The target is a SprT-like domain-containing protein from Maribacter sp., and the sequence shown may be just one domain of it.

Target sequence: MKKKKIDIPIYGGDLTIYHSKTLKYVRKKHKLVSTNGFDAITFRTYAKNGYARYYLAFKKDVDAGIIAHEALHIVSFIFQDYKIKFQLKNDEPQCYLLEWIVKQVHEFIDEK

The site centers on a target strand running from Asp39 to Tyr46 and the loop before it, Lys31 to Phe38. Target helices add Arg27 and His30, along with Ile66, Glu70, His73 and Phe77. The binder is a 64-residue miniprotein that pairs one strand with the target's and sets two helices against the loop.

Starting binder: RLSAAEMIQQLQKMLSDDPKYVGFYGSGADFTDEEFLKEVEKAAKEYGKDPEKIVAEARELLAQ

Co-folded model of the target and the binder:
Amino acid sequence: MKKKKIDIPIYGGDLTIYHSKTLKYVRKKHKLVSTNGFDAITFRTYAKNGYARYYLAFKKDVDAGIIAHEALHIVSFIFQDYKIKFQLKNDEPQCYLLEWIVKQVHEFIDEK
Amino acid sequence: RLSAAEMIQQLQKMLSDDPKYVGFYGSGADFTDEEFLKEVEKAAKEYGKDPEKIVAEARELLAQ
């Protein structure tokens, strides 16, 4: 099991990325109801002071589509927490954030 | 019918008096009802809640 914690630029909070053969450690560590049958999960917690913590957890063999899917959930959580609307006319903020998250996931998964 | 991730999110809210885990999504969900219910029972015990009551709630969600 590997993990990496990264501060989120611009908006705030942090992102923890897990990469492991199974999601059993993540389920137990975070007291999740179930991770059985998932290849990847996304979830969010708040500290008492409102500080947001975002989580991505992937099995070893996830593809780029799954990574993008779960990363978009992180973008959605961040925009909800900082009260930023998804705009169709001006979509670069969500596009740049999504690009950054996907890059962090790929760099981490590819680390030795 | 709710997805596996939606059921987990609802059950997470039932179990936590202080909902630290707000929002849950997942990809590739492939479970049997019985495997899911066993994990729900285990989670209820970890939270110090009545496992029979929580499993009954989970059965109702699966039946929708």

All structures and binding outcomes here are predictions, with no experimental measurement behind them. Every swap is in the binder, and each mutant is compared with the parent sequence, the best design up to that point.

## Mutant 1

Phe24Leu changes a strand residue that rests against target Leu32, Phe38 and Ile41. The mutant underperforms badly in silico, and no reliable binding pose emerges. Leucine is also hydrophobic, but probably too small to fill the space among these three side chains.

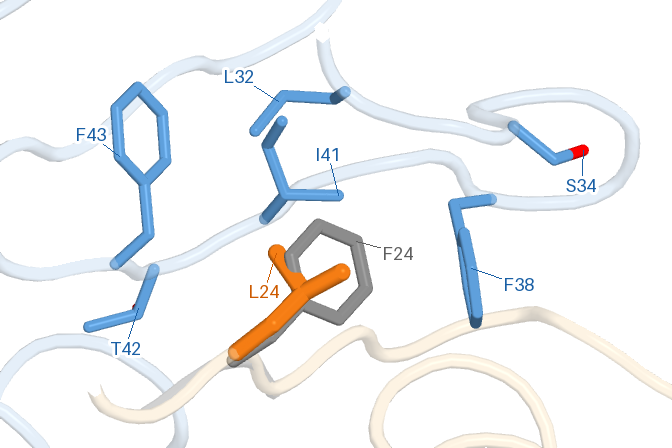
Phe24Leu near target Leu32, Phe38 and Ile41, with the old side chain gray, the new one orange and target residues blue. Only one of the repeated predictions is pictured each time, with dashes for its possible hydrogen bonds; the text counts only contacts that most of the models share.

## Mutant 2

Pro19Val alters a loop residue with no persistent target contact. The swap is predicted to be neutral and is not kept. Val19 finds no lasting partner either, and small shifts elsewhere, including Ile8 and Leu15 meeting target Val33, bring no net gain.

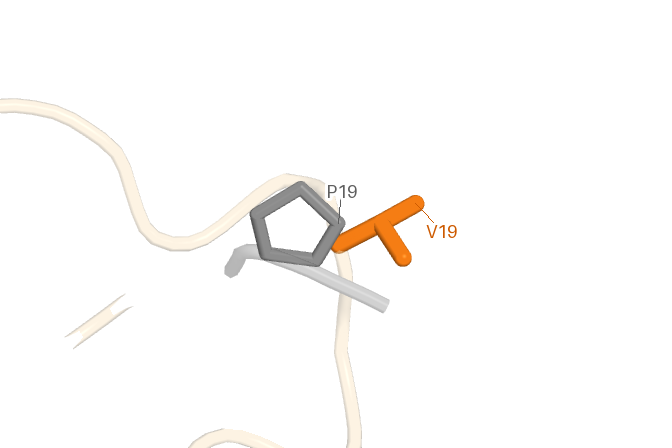
Pro19Val, with no target residue near enough to draw.

## Mutant 3

Gln12Arg+Lys20Phe+Gly23Tyr+Phe31Met touches helix, strand and loop. Gln12 hydrogen-bonds to the backbone of target Lys31 and Val33, Lys20 and Gly23 pair with target Tyr46 and Arg44, and Phe31 grazes target Asn36. The calculation disfavors the mutant and gives no dependable pose. Disturbed strand pairing is plausible, but no single swap can be blamed.

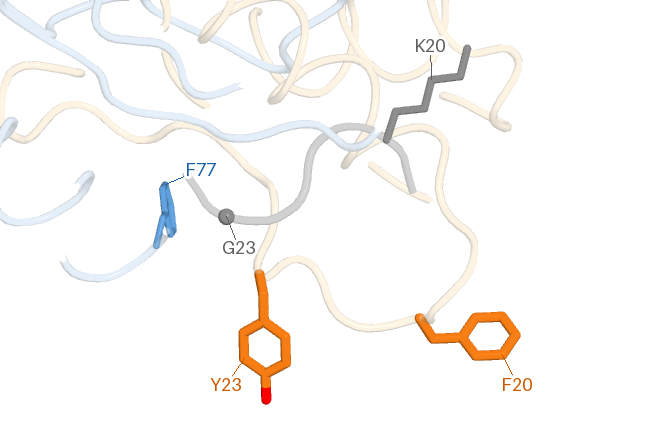
Gly23Tyr and Lys20Phe overlaid on the earlier design's pose, with target Phe77.

## Mutant 4

In Ala29Met+Glu39Ile+Lys42Tyr+Glu46Phe, the old Ala29 touches target Phe38 and Glu39 hydrogen-bonds to target Ser34. Lys42 sits near the like-charged target Arg27, with which Glu46 forms a salt bridge. The predicted effect is strongly negative, and the pose is uncertain. Large, mostly nonpolar side chains may fit this partly polar surface poorly.

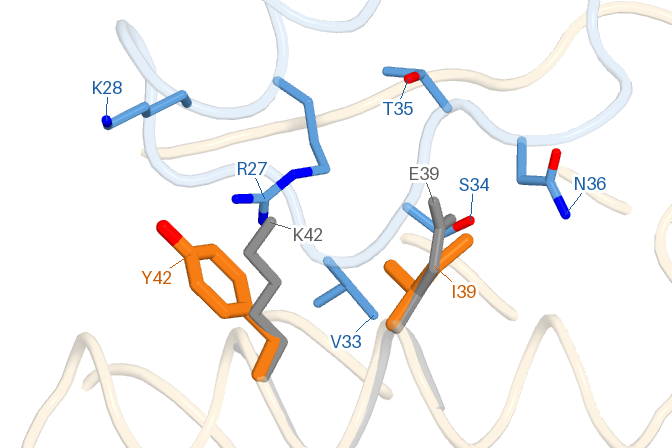
Glu39Ile and Lys42Tyr overlaid on the earlier design's pose, near target Arg27, Ser34 and Asn36.

## Mutant 5

Glu46Pro replaces the second-helix residue that forms the salt bridge with target Arg27. Predicted binding is about the same, so the parent sequence stays. Pro46 has no consistent target contact, which suggests the bridge contributes little. Exposed ion pairs often do, because water competes for both charges.

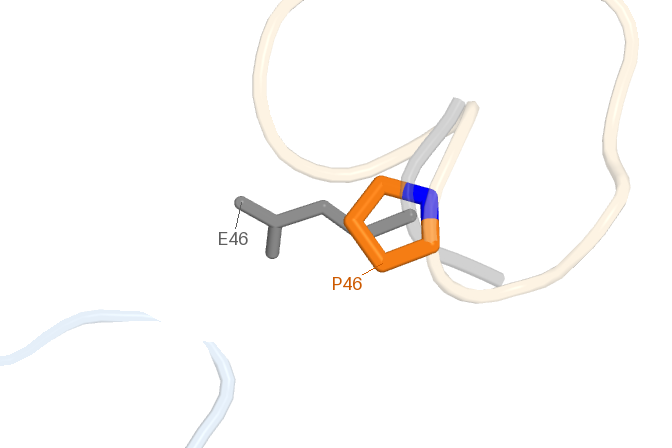
Glu46Pro, with the old binder overlaid on the new pose and no target residue in drawing range.

## Mutant 6

Ser27Glu changes a strand residue that pairs with the backbone of target Asp39 and Ala40 and hydrogen-bonds to target Glu70. The swap is predicted to be highly deleterious, leaving no trustworthy pose. It likely replaces a small hydrogen-bond donor with a longer acid that repels Glu70.

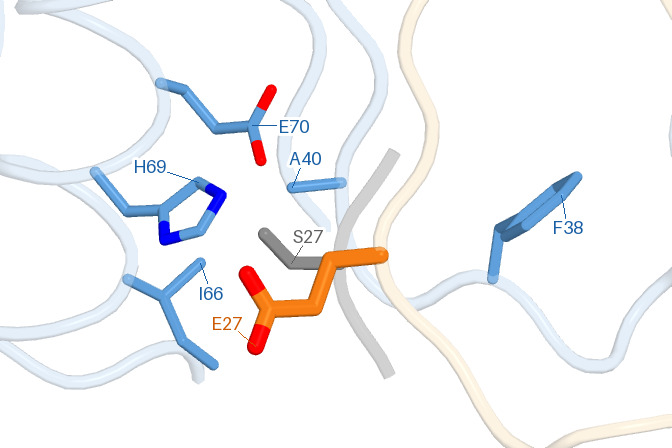
Ser27Glu near target Ala40, Ile66, His69 and Glu70.

## Mutant 7

Gln12Arg+Lys20Leu+Val22Asn+Phe36Ile involves Gln12, bonded to the target loop, and Phe36, resting on target Ser34. Lys20 and Val22 pair with target Tyr46 and Arg44. The mutant is predicted to bind much worse and has no well-defined placement. It shares Gln12Arg with mutant 3, which casts suspicion on that swap without isolating it.

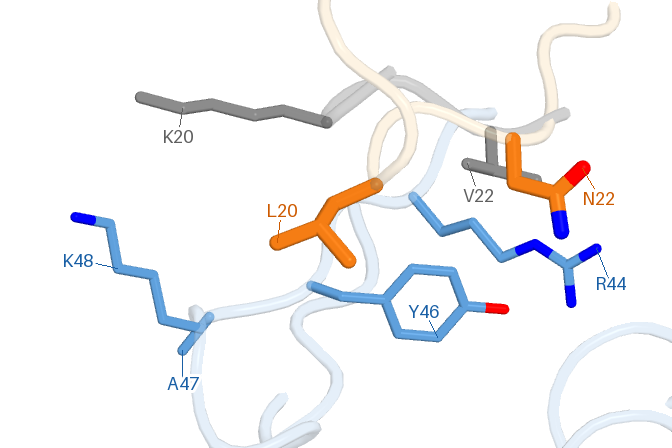
Lys20Leu and Val22Asn near target Arg44, Tyr46 and Lys48.

## Mutant 8

Phe24Val returns to the ring lying against target Leu32, Phe38 and Ile41. The calculation strongly disfavors it, and the pose cannot be trusted. Valine generally suits strands, so the likelier problem is lost volume, as with leucine.

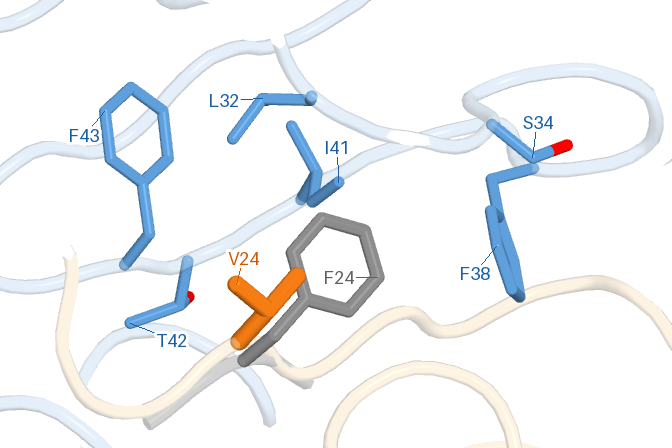
Phe24Val near target Leu32, Phe38 and Ile41.

## Mutant 9

Tyr25Ile+Gly28Ala+Glu39His+Val40Ile includes Tyr25, which pairs with target Thr42 and leans on target His73 and Phe77. Glu39 bonds to target Ser34, while Gly28 and Val40 only brush the target. This mutant falls far behind in silico, without a credible pose. Losing the ring at 25 or crowding position 28 could each contribute.

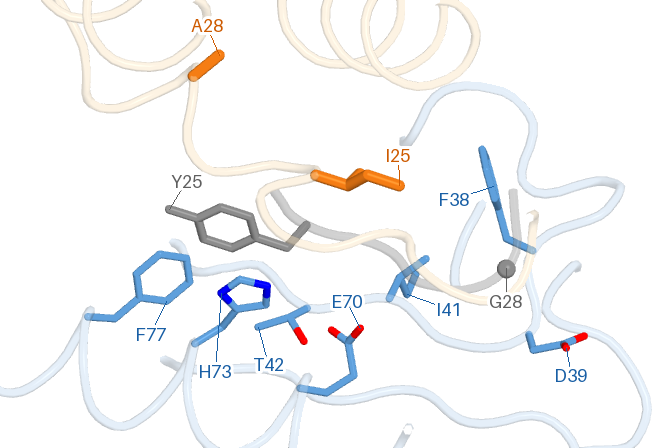
Tyr25Ile and Gly28Ala near target Phe38, Thr42, His73 and Phe77.

## Mutant 10

In Lys13Asn+Val22Asn+Ser27Thr+Ala29Gly, the old Lys13 has no regular partner and Val22 pairs with target Arg44 while touching target Tyr46. Ser27 bonds to target Asp39, Ala40 and Glu70, and Ala29 touches target Phe38. The mutant outperforms in silico and becomes the parent sequence.

Thr27 keeps serine's hydrogen bonds and adds contact with target Ile66, presumably through its methyl group. Gly29 takes over from Asp30 in bonding to the backbone of target Gly37. Asn13 stays uninvolved, and Asn22 makes only glancing contact. Positions 27 and 29 offer plausible explanations, but the credit belongs to the set.

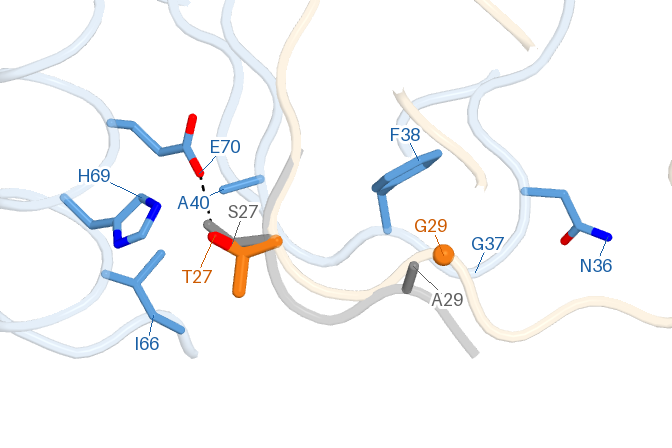
Ser27Thr and Ala29Gly near target Gly37, Phe38, Ile66 and Glu70.

## Mutant 11

Gly23Tyr, now alone, changes a residue whose backbone pairs with target Arg44. The predicted effect is negative. Tyr23 loses that pairing and merely skims target Thr42, suggesting that a bulky side chain keeps the strands from lining up. The same may apply to mutant 3.

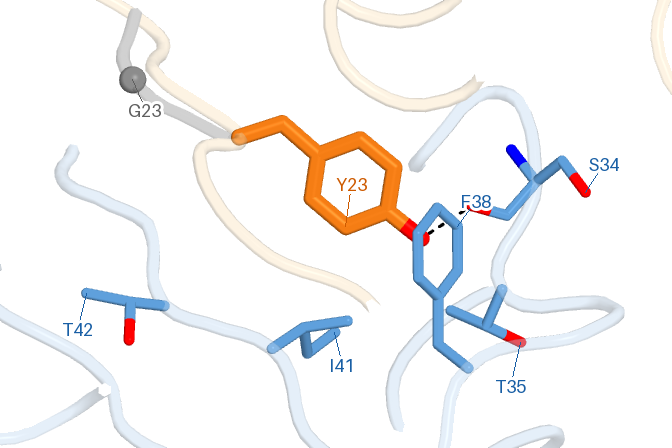
Gly23Tyr near target Phe38, Ile41 and Thr42, with the old binder overlaid on the new pose.

## Mutant 12

Ala4Ile+Ala5Val+Glu39Asp+Glu46Asn changes both helices. Ala4 grazes target Phe38 and Ala5 rests on it, while Glu39 bonds to target Ser34 and Glu46 to target Arg27. The combination is predicted to be neutral and is dropped. Ile4, Val5 and Asp39 reproduce the old contacts. Asn46 gives up the salt bridge, which again appears dispensable.

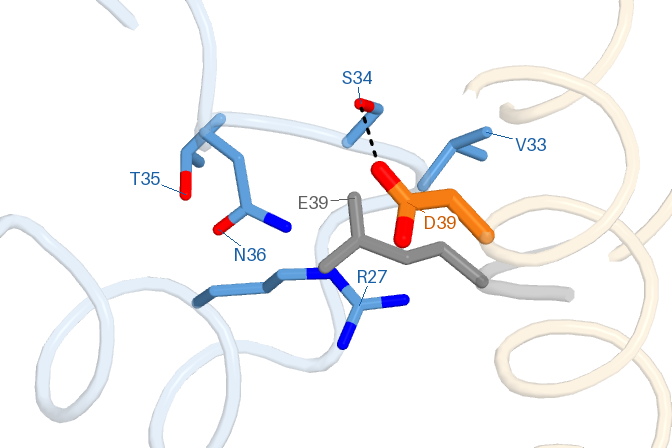
Glu39Asp near target Val33, Ser34 and Asn36.

## Mutant 13

Ala5Leu enlarges a first-helix residue in contact with target Phe38. The mutant is predicted to bind worse. Leu5 still meets Phe38, but Ile8 loses target Ser34, so the longer side chain may nudge the helix out of place.

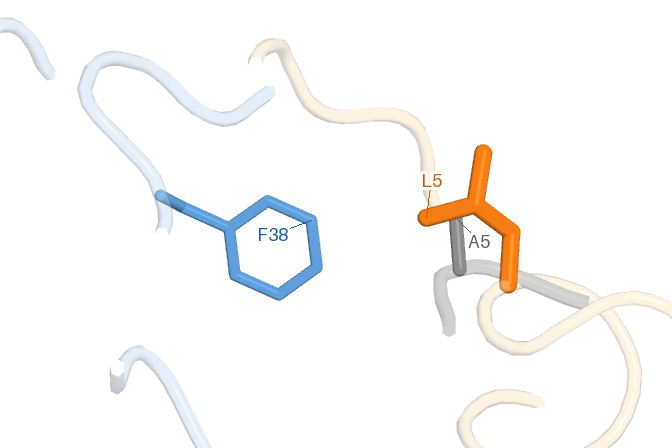
Ala5Leu beside target Phe38.

## Mutant 14

Pro19Val is applied to the current parent sequence, where Pro19 still lacks a lasting contact. The swap is predicted to be beneficial and is carried forward. Val19 now lies against target Thr45, and Tyr21 and Tyr47 gain hydrogen bonds to the backbone of target His30 and Arg27. Since mutant 2 was neutral, the benefit seems to depend on the swaps from mutant 10.

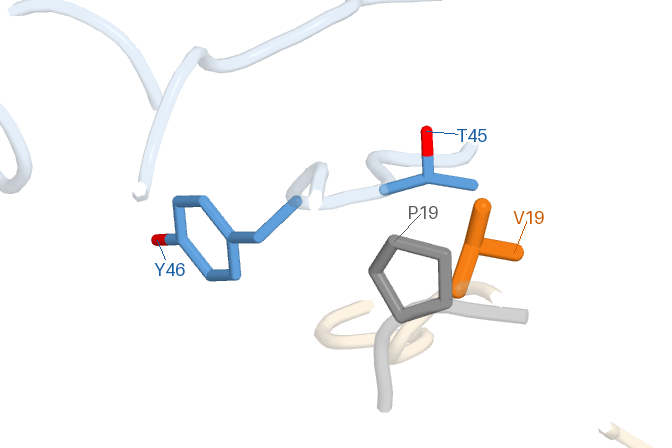
Pro19Val near target Thr45 and Tyr46, with the old binder overlaid on the new pose.

## Mutant 15

Ala5Leu, at the contact with target Phe38, is now combined with the inherited Val19. It underperforms by a wide margin in silico. Leu5 keeps the contact, while Glu39 loses a hydrogen bond to target Asn36. Leucine may again be too bulky, though the contacts do not explain so large a drop.

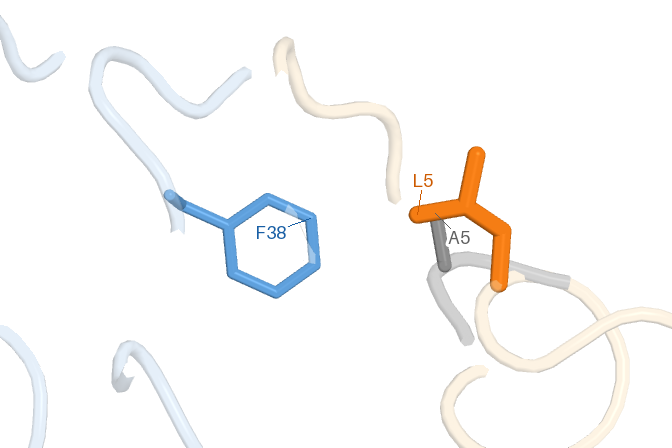
Ala5Leu next to target Phe38.

## Mutant 16

Phe31Tyr adds a hydroxyl to a loop residue that touches target Asn36. The calculation favors the swap, and this mutant is the new parent sequence. Tyr31 hydrogen-bonds to target Ser34, Asn36 and the backbone of Gly37, and lies against Ser34, Gly37 and Phe38. The hydroxyl likely anchors the ring in this polar loop, outweighing the loss of Glu39's bond to target Asn36.

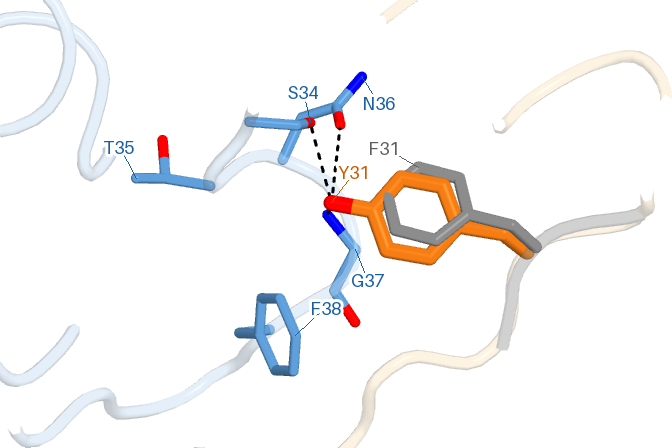
Phe31Tyr near target Ser34, Asn36, Gly37 and Phe38.

## Mutant 17

Phe24Ala removes the ring that meets target Leu32, Phe38 and Ile41. The mutant is predicted to bind far worse. Ala24 touches target His73 instead, Tyr25 moves onto target Phe38 and Ile41, and Lys20 no longer pairs with target Tyr46. The strand appears to slip, with its neighbor covering the patch that Phe24 leaves.

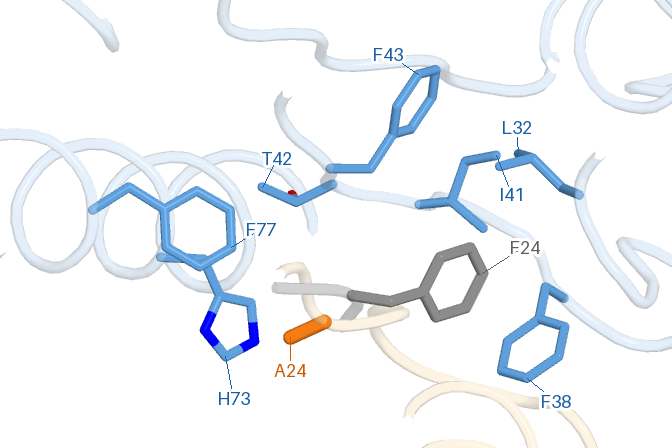
Phe24Ala near target Leu32, Phe38, Ile41 and His73.

## Mutant 18

Gly28Glu changes a loop residue in light contact with target Gly37 and Phe38. The predicted effect is sharply negative. Glu28 presses against Phe38, while Ile8 and Leu15 lose target Val33 and Gln12 loses target Leu32. The turn may need glycine's flexibility or small size, which would also fit mutant 9.

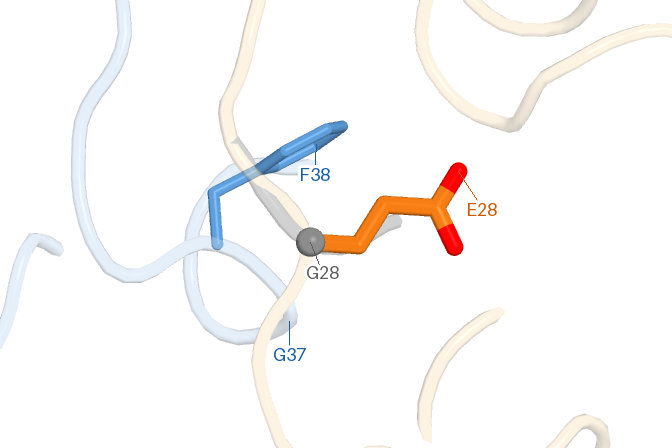
Gly28Glu beside target Gly37 and Phe38.

## The resulting design

The best design is mutant 16, which carries Lys13Asn+Pro19Val+Val22Asn+Ser27Thr+Ala29Gly+Phe31Tyr. It is predicted to bind far better than the starting binder, and its interface is modelled with confidence.

Final binder: RLSAAEMIQQLQNMLSDDVKYNGFYGTGGDYTDEEFLKEVEKAAKEYGKDPEKIVAEARELLAQ

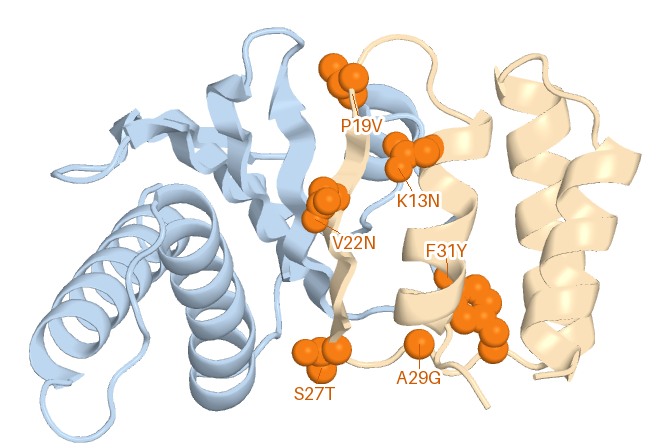
The whole final complex, with the target pale blue, the binder pale orange and side chains that differ from the start as orange spheres.

## What the target asks of a binder

The predictions favor a binder strand, residues 20 to 27, paired with the target strand. Phe24 is its clearest side-chain anchor, covering target Leu32, Phe38 and Ile41 as leucine, valine and alanine apparently cannot. Position 23 does best as glycine, and position 27 suits a small hydroxyl side chain facing target Glu70. Tyr21 against target Leu32 and Phe43, Tyr25 against target His73 and Phe77, and Gln12 on the target loop backbone also carry the modelled interface, though none is varied alone.

Around the strand, the calculations favor glycine at 28 and a tyrosine at 31 that both covers and hydrogen-bonds to the target loop. Valine at 19 helps once Asn13, Asn22, Thr27 and Gly29 are present. The salt bridge from Glu46 to target Arg27 looks optional. The changes to avoid, as predicted, are a smaller side chain at 24, an acid at 27 or 28, tyrosine's bulk at 23 and leucine at 5.